# Editing a nanobody against thioredoxin

Target, thioredoxin: MAIDKVSDQSFDQDVLKSGSPVVVDFWAEWCGPCRMVAPILDEVSEELGDKLKIVKLNVDENPETASKYGIMSIPTLLLFKDGKIASRQVGAAPKAKLVQWINTSI

Starting nanobody: DVQLVESGGGLVQPGGSLRLSCAASGFTSDDYSMGWFRQAPGKEREFIGSIIWSDGTTFYAVSEKGRFTISRDNSKNTLYLQMNSLRPEDTAVYYCAADDRYSTRLWYYWGQGTLVTVSS

Structure prediction before any mutation:
Amino acid sequence: MAIDKVSDQSFDQDVLKSGSPVVVDFWAEWCGPCRMVAPILDEVSEELGDKLKIVKLNVDENPETASKYGIMSIPTLLLFKDGKIASRQVGAAPKAKLVQWINTSI
Amino acid sequence: DVQLVESGGGLVQPGGSLRLSCAASGFTSDDYSMGWFRQAPGKEREFIGSIIWSDGTTFYAVSEKGRFTISRDNSKNTLYLQMNSLRPEDTAVYYCAADDRYSTRLWYYWGQGTLVTVSS
Repeated sequence: MAIDKVSDQSFDQDVLKSGSPVVVDFWAEWCGPCRMVAPILDEVSEELGDKLKIVKLNVDENPETASKYGIMSIPTLLLFKDGKIASRQVGAAPKAKLVQWINTSI
Repeated sequence: DVQLVESGGGLVQPGGSLRLSCAASGFTSDDYSMGWFRQAPGKEREFIGSIIWSDGTTFYAVSEKGRFTISRDNSKNTLYLQMNSLRPEDTAVYYCAADDRYSTRLWYYWGQGTLVTVSS
């Protein structure tokens, strides 16, 4: 599965109104730890398949959504279920931790 | 020492205009972003718009209806917010904030705010 981009303009439709749980990766180009997490999220997406959708949001280009959800540092992952935050994961983490976090939250 | 100082707030009638300024100092490079936020009494702080300082690219809240314009004067290290067609619901404390884009922290630096009151 490819990890799609979302934006301030698309967030409502692509995340809040999604029929599946959505993990949103808040990141920026200048963020070293964000770049380390990206390939891990690709692996998580492949492993978990249709159980959830993983998307990414660039905070430089989309500062409104990051601010609205109180994102104070990156990388941060938010898990949305039924249009509401179900959980958050702050900072980089290994794949096993991310899979466990998602499975306990969906 | 990064410092942000807002000015230009005040009382304005509905339909009026006001320009806010934010003077920035203490940055060692132009690799940062600045932005405007506001907080009305009893409400959560909301994003208005931002600018990437190095190239002047601006971003606005999706709900923004074109009444507010962000600009800068690079020679004075000053960010502006031009507010037009003001309404009573625009009454809030307006904050300037900055993100140094080097650390993993977002919107770490804040001014003290300037009050804008829109009423007859």

The site spans target W30, C31 and P33, the stretch from V59 to S67, a loop from I71 to I74, and helix residues D8 and Q9. Numbering is sequential along each chain, with no antibody scheme, and residues below belong to the nanobody unless assigned to the target. All structures and binding outcomes here are computed predictions, not measurements.

At the start, CDR3 meets target W30, D60 and the I71–I74 loop. Framework F47 and CDR2 F59 rest against target P63, while framework V62 touches target D8 and Q9. Each design is made from, and compared with, the best so far, called the incumbent.

## The target's I71–I74 loop and P63

Design 1 combines S50R in CDR2 with L106P in CDR3 and is predicted to bind much more weakly. S50 only grazes target P63, but L106 nestles among target W30, V59, I71, M72 and I74 and shares a backbone hydrogen bond with M72. The variant has no reliable placement on the target, and either edit could be responsible.

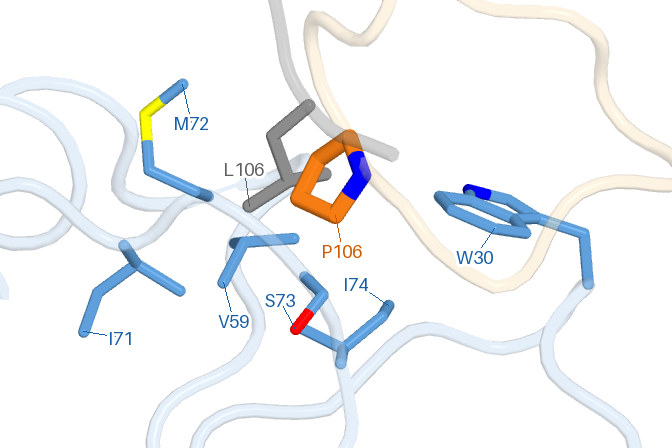
L106P beside target W30, V59, I71, M72, S73 and I74, with the old side chain gray, the new one orange and target residues blue. Throughout, dashed lines are the polar contacts of just the one model drawn; the text counts only contacts that most of the models share.

Design 2 makes L106F alone, and modelled binding is far weaker, again without a dependable complex. Phenylalanine is hydrophobic too, so shape seems to matter: a rigid ring may not fit where branched leucine does.

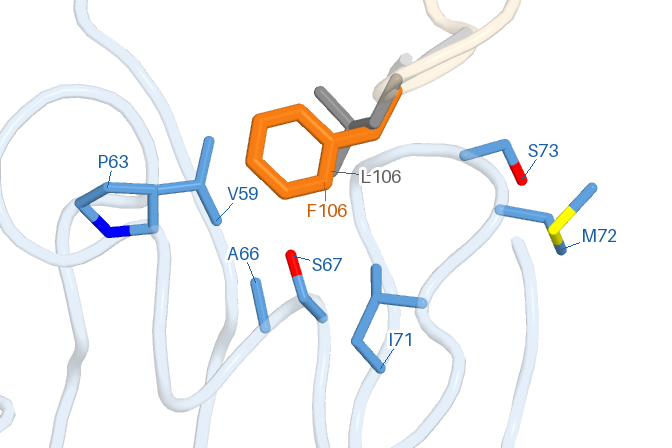
L106F with target V59, P63, A66, S67, I71, M72 and S73.

Design 3 pairs F59N in CDR2 with T104I in CDR3 and is expected to bind more weakly. F59 lies against target D60, E61 and P63; asparagine gains a hydrogen bond to the D60 backbone but retains packing only with P63. I104 keeps the backbone bond to target I74 and loses threonine's contact with target P33. The new polar bond may not repay the lost packing.

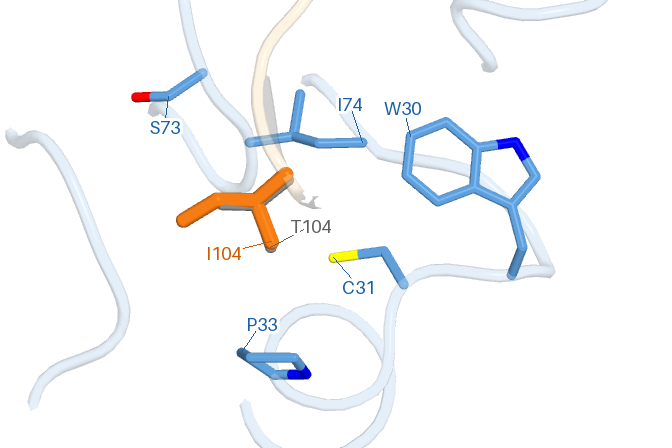
T104I with target W30, C31, P33, S73 and I74.

Design 4 isolates L106P and is predicted to bind much more weakly, with no trustworthy pose. Proline lacks both leucine's reach and a backbone NH, so it plausibly disrupts the packing and the bond to target M72. This edit suffices to explain design 1, leaving the effect of S50R unknown.

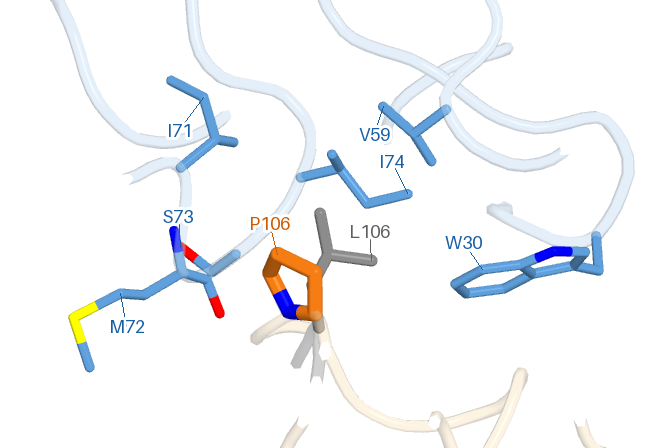
L106P laid onto the earlier design's pose, with target W30, V59, I71, M72, S73 and I74.

## CDR3 around target W30 and P33

Design 5 introduces R101Y and S103F, and computed binding weakens sharply. R101 lies against target W30 and forms a salt bridge with target D60, while S103 only brushes W30. The variant cannot be placed with confidence. Tyrosine cannot supply the salt bridge, though added bulk at 103 could also hurt.

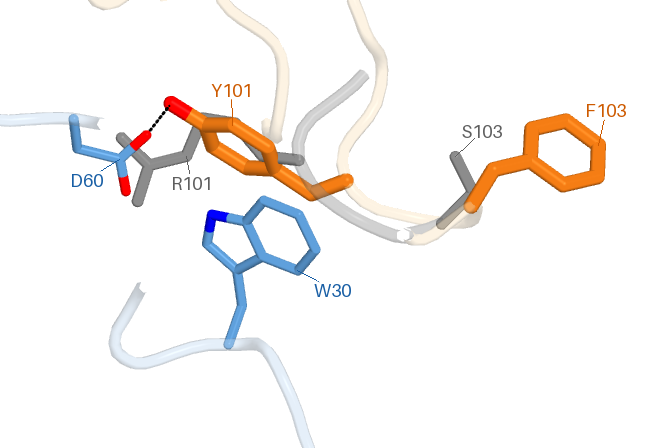
R101Y and S103F with target W30 and D60.

Design 6, with R101I and R105W, is expected to bind far more weakly. It removes the charge facing target D60 and puts a large ring where R105 skims target M72 and S73. No convincing complex emerges. Losing R101 is the common thread with design 5, although neither tests it alone.

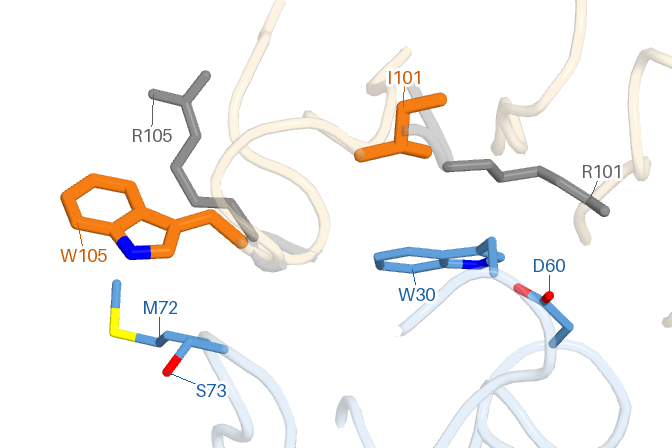
R101I and R105W with target W30, D60, M72 and S73.

Design 7 makes Y102K, is predicted to bind more tightly, and becomes the incumbent. Tyrosine has no consistent target contact, and lysine only grazes target W30, so contacts explain little. Added positive charge may suit a site containing target D60, E61 and E64.

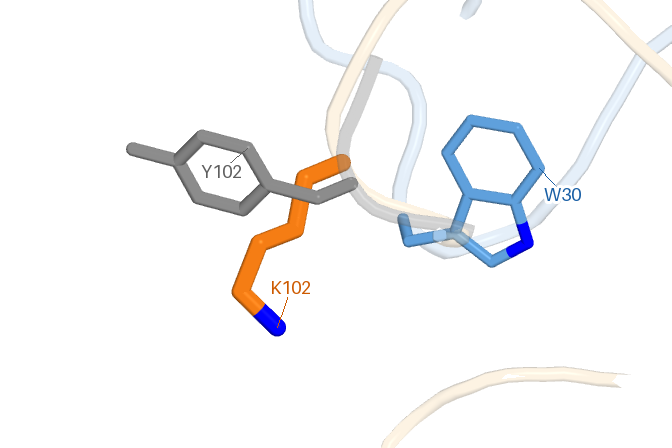
Y102K with target W30.

Design 8 adds D100N and S103T and is modelled as binding more weakly. Position 100 has no stable target contact either way, and 103 still just brushes target W30. The contacts offer no explanation; the loop's preferred shape may change.

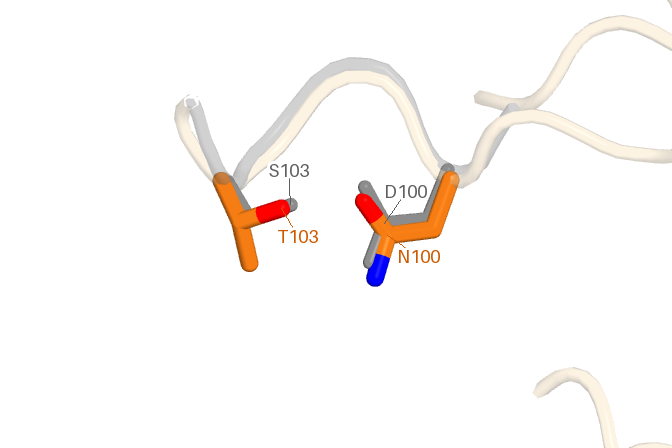
The D100N and S103T edits in close-up.

Design 9 makes T104N, with predicted binding about unchanged, so the incumbent stays. The backbone bond to target I74 survives while contact with target P33 disappears. That contact therefore looks dispensable, which hints at F59N as the cost in design 3, though isoleucine need not behave like asparagine.

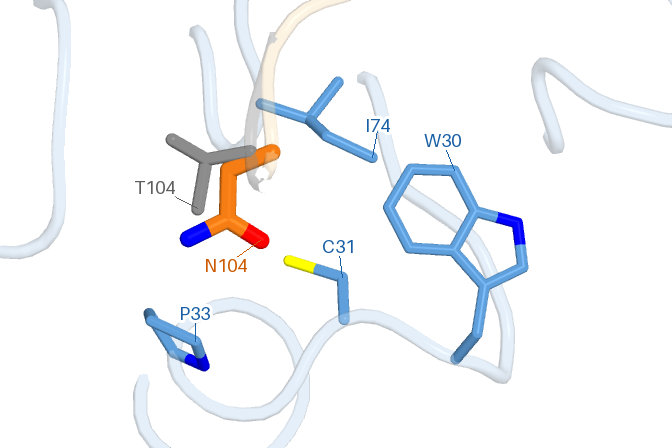
T104N with target W30, C31, P33 and I74.

Design 10 combines M34L in CDR1 with S103G and is expected to bind more tightly; both edits join Y102K in the incumbent. Position 34 makes no persistent target contact before or after. G103 lightly touches target C31 as well as W30. Glycine might let CDR3 settle more easily, or leucine might improve the nanobody's core, but their effects cannot be separated.

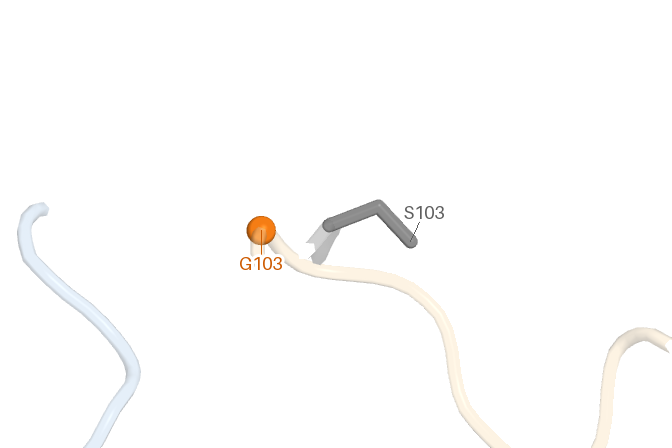
The S103G edit in close-up.

Design 11 carries S50F and T104K, and modelled binding is much weaker. In the incumbent, S50 skims target P63, while T104 sits against target P33 and I74 and bonds to the latter's backbone. The variant finds no credible pose. Either a ring at 50 or a long, charged side chain at 104 could crowd the interface.

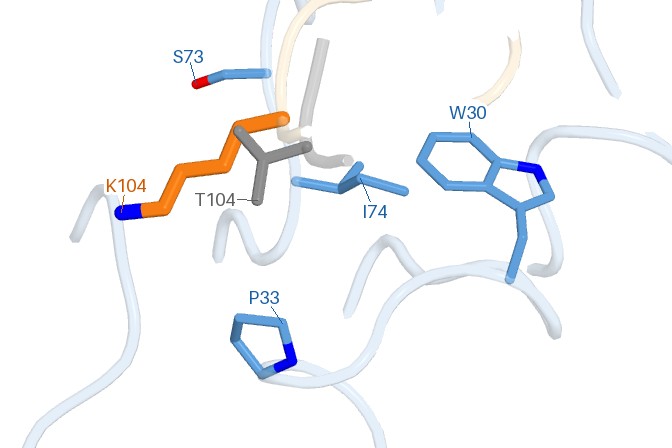
T104K with target W30, P33, S73 and I74.

Design 12 makes R101W and the reversion K102Y, and is predicted to bind far more weakly. It gives up the arginine that bridges to target D60 and the lysine beside target W30, and its placement is uncertain. Since the starting design docks with Y102, R101W is the likelier main cause.

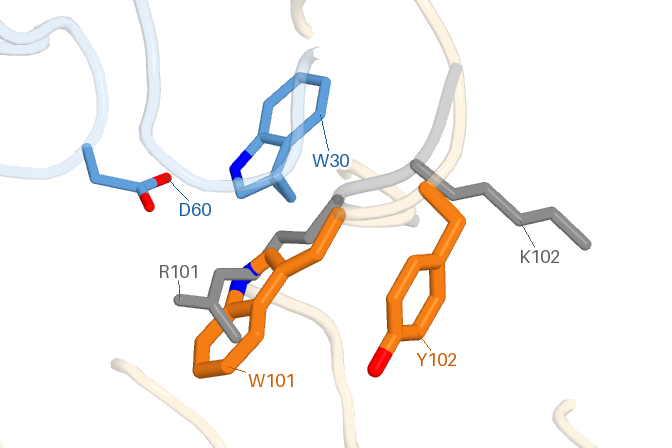
R101W and K102Y laid onto the earlier design's pose, with target W30 and D60.

## The surface around target D60

Design 13 pairs D99R with K102D in CDR3 and is computed to bind much more weakly. Where D99 merely grazes target W30, R99 forms a salt bridge with target D60 and a hydrogen bond to the target V59 backbone. Position 102 still brushes W30. These contacts do not explain the drop. Perhaps aspartate at 102 is repelled by the acidic site, or R99 competes with R101. Attractive new contacts do not guarantee a better design.

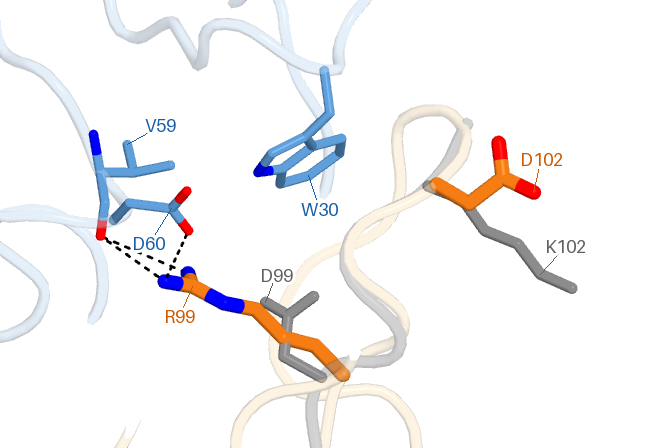
D99R and K102D with target W30, V59 and D60.

Design 14 combines S33H in CDR1 with D99F, is predicted to bind more tightly, and takes over as incumbent. S33 has no lasting target contact, whereas H33 rests against target D60 and hydrogen bonds to both its side chain and its backbone. F99 turns a glancing touch on target W30 into packing, a natural role for an aromatic ring. Elsewhere, framework F37 gains contact with target S67, while A61 loses target E64 and L106 loses target W30. Both edits plausibly help, but neither is tested alone.

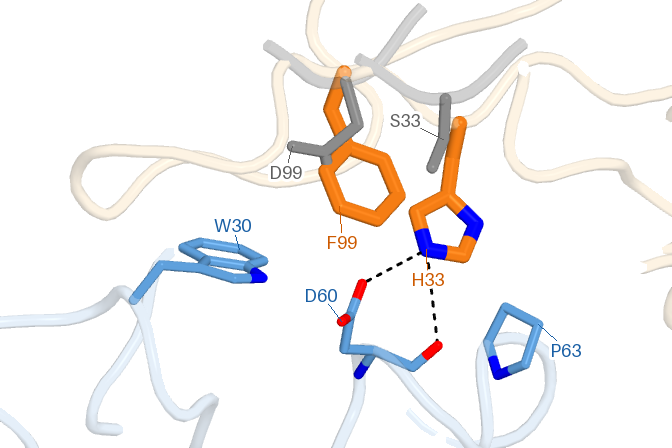
S33H and D99F with target W30, D60 and P63.

Design 15 makes H33F and D100V, and expected binding is far weaker, with no dependable pose. Phenylalanine keeps a ring but lacks the nitrogens that let histidine hydrogen bond to target D60. D100 only skims target W30, yet both designs that replace it fare worse, so it may support the loop.

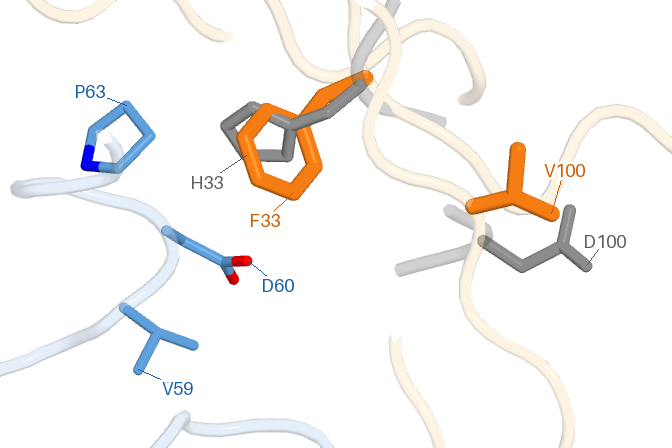
H33F and D100V with target V59, D60 and P63.

Design 16 makes I52Y in CDR2 and is predicted to bind more weakly. I52 lightly touches target D60, while tyrosine holds no regular contact. R101 gains packing against target D60 and L106 regains target W30, but H33 loses its bond to the D60 backbone. The larger ring may nudge H33 out of position.

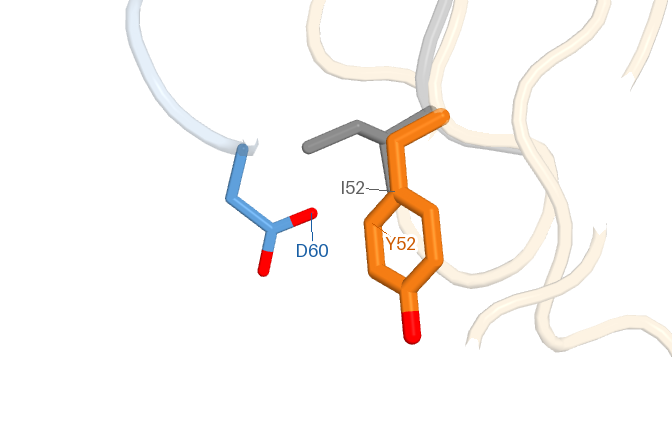
I52Y with target D60.

## The whole interface

Design 14 is the best overall, carrying S33H, M34L, D99F, Y102K and S103G. It is predicted to bind much more tightly than the start, with a confidently modelled interface.

Final nanobody: DVQLVESGGGLVQPGGSLRLSCAASGFTSDDYHLGWFRQAPGKEREFIGSIIWSDGTTFYAVSEKGRFTISRDNSKNTLYLQMNSLRPEDTAVYYCAAFDRKGTRLWYYWGQGTLVTVSS

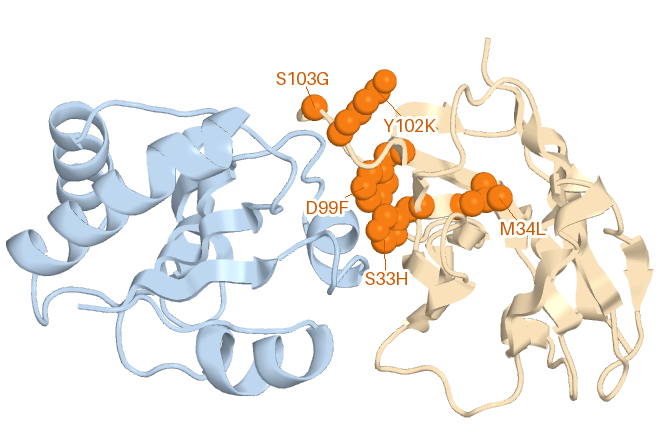
The final complex, with the target pale blue, the nanobody pale orange and side chains that differ from the start as orange spheres.

The predictions favor leucine at 106 among target V59, I71, M72 and I74, and a small polar residue, threonine or asparagine, at 104, with both positions bonding to the target loop's backbone. Around target W30 and D60, they favor arginine at 101, an aromatic ring at 99 and a hydrogen-bonding histidine at 33, although that evidence comes from paired edits. F37, F47, F59 and V62 supply the remaining hydrophobic packing. Lysine at 102 and the L34/G103 pair are favored despite little direct contact.

The predictions argue against proline or phenylalanine at 106 and tyrosine at 52. Less certainly, they disfavor replacing R101, D100, H33 or F59, placing an acid at 102, or adding bulk at 50, 103 or 104.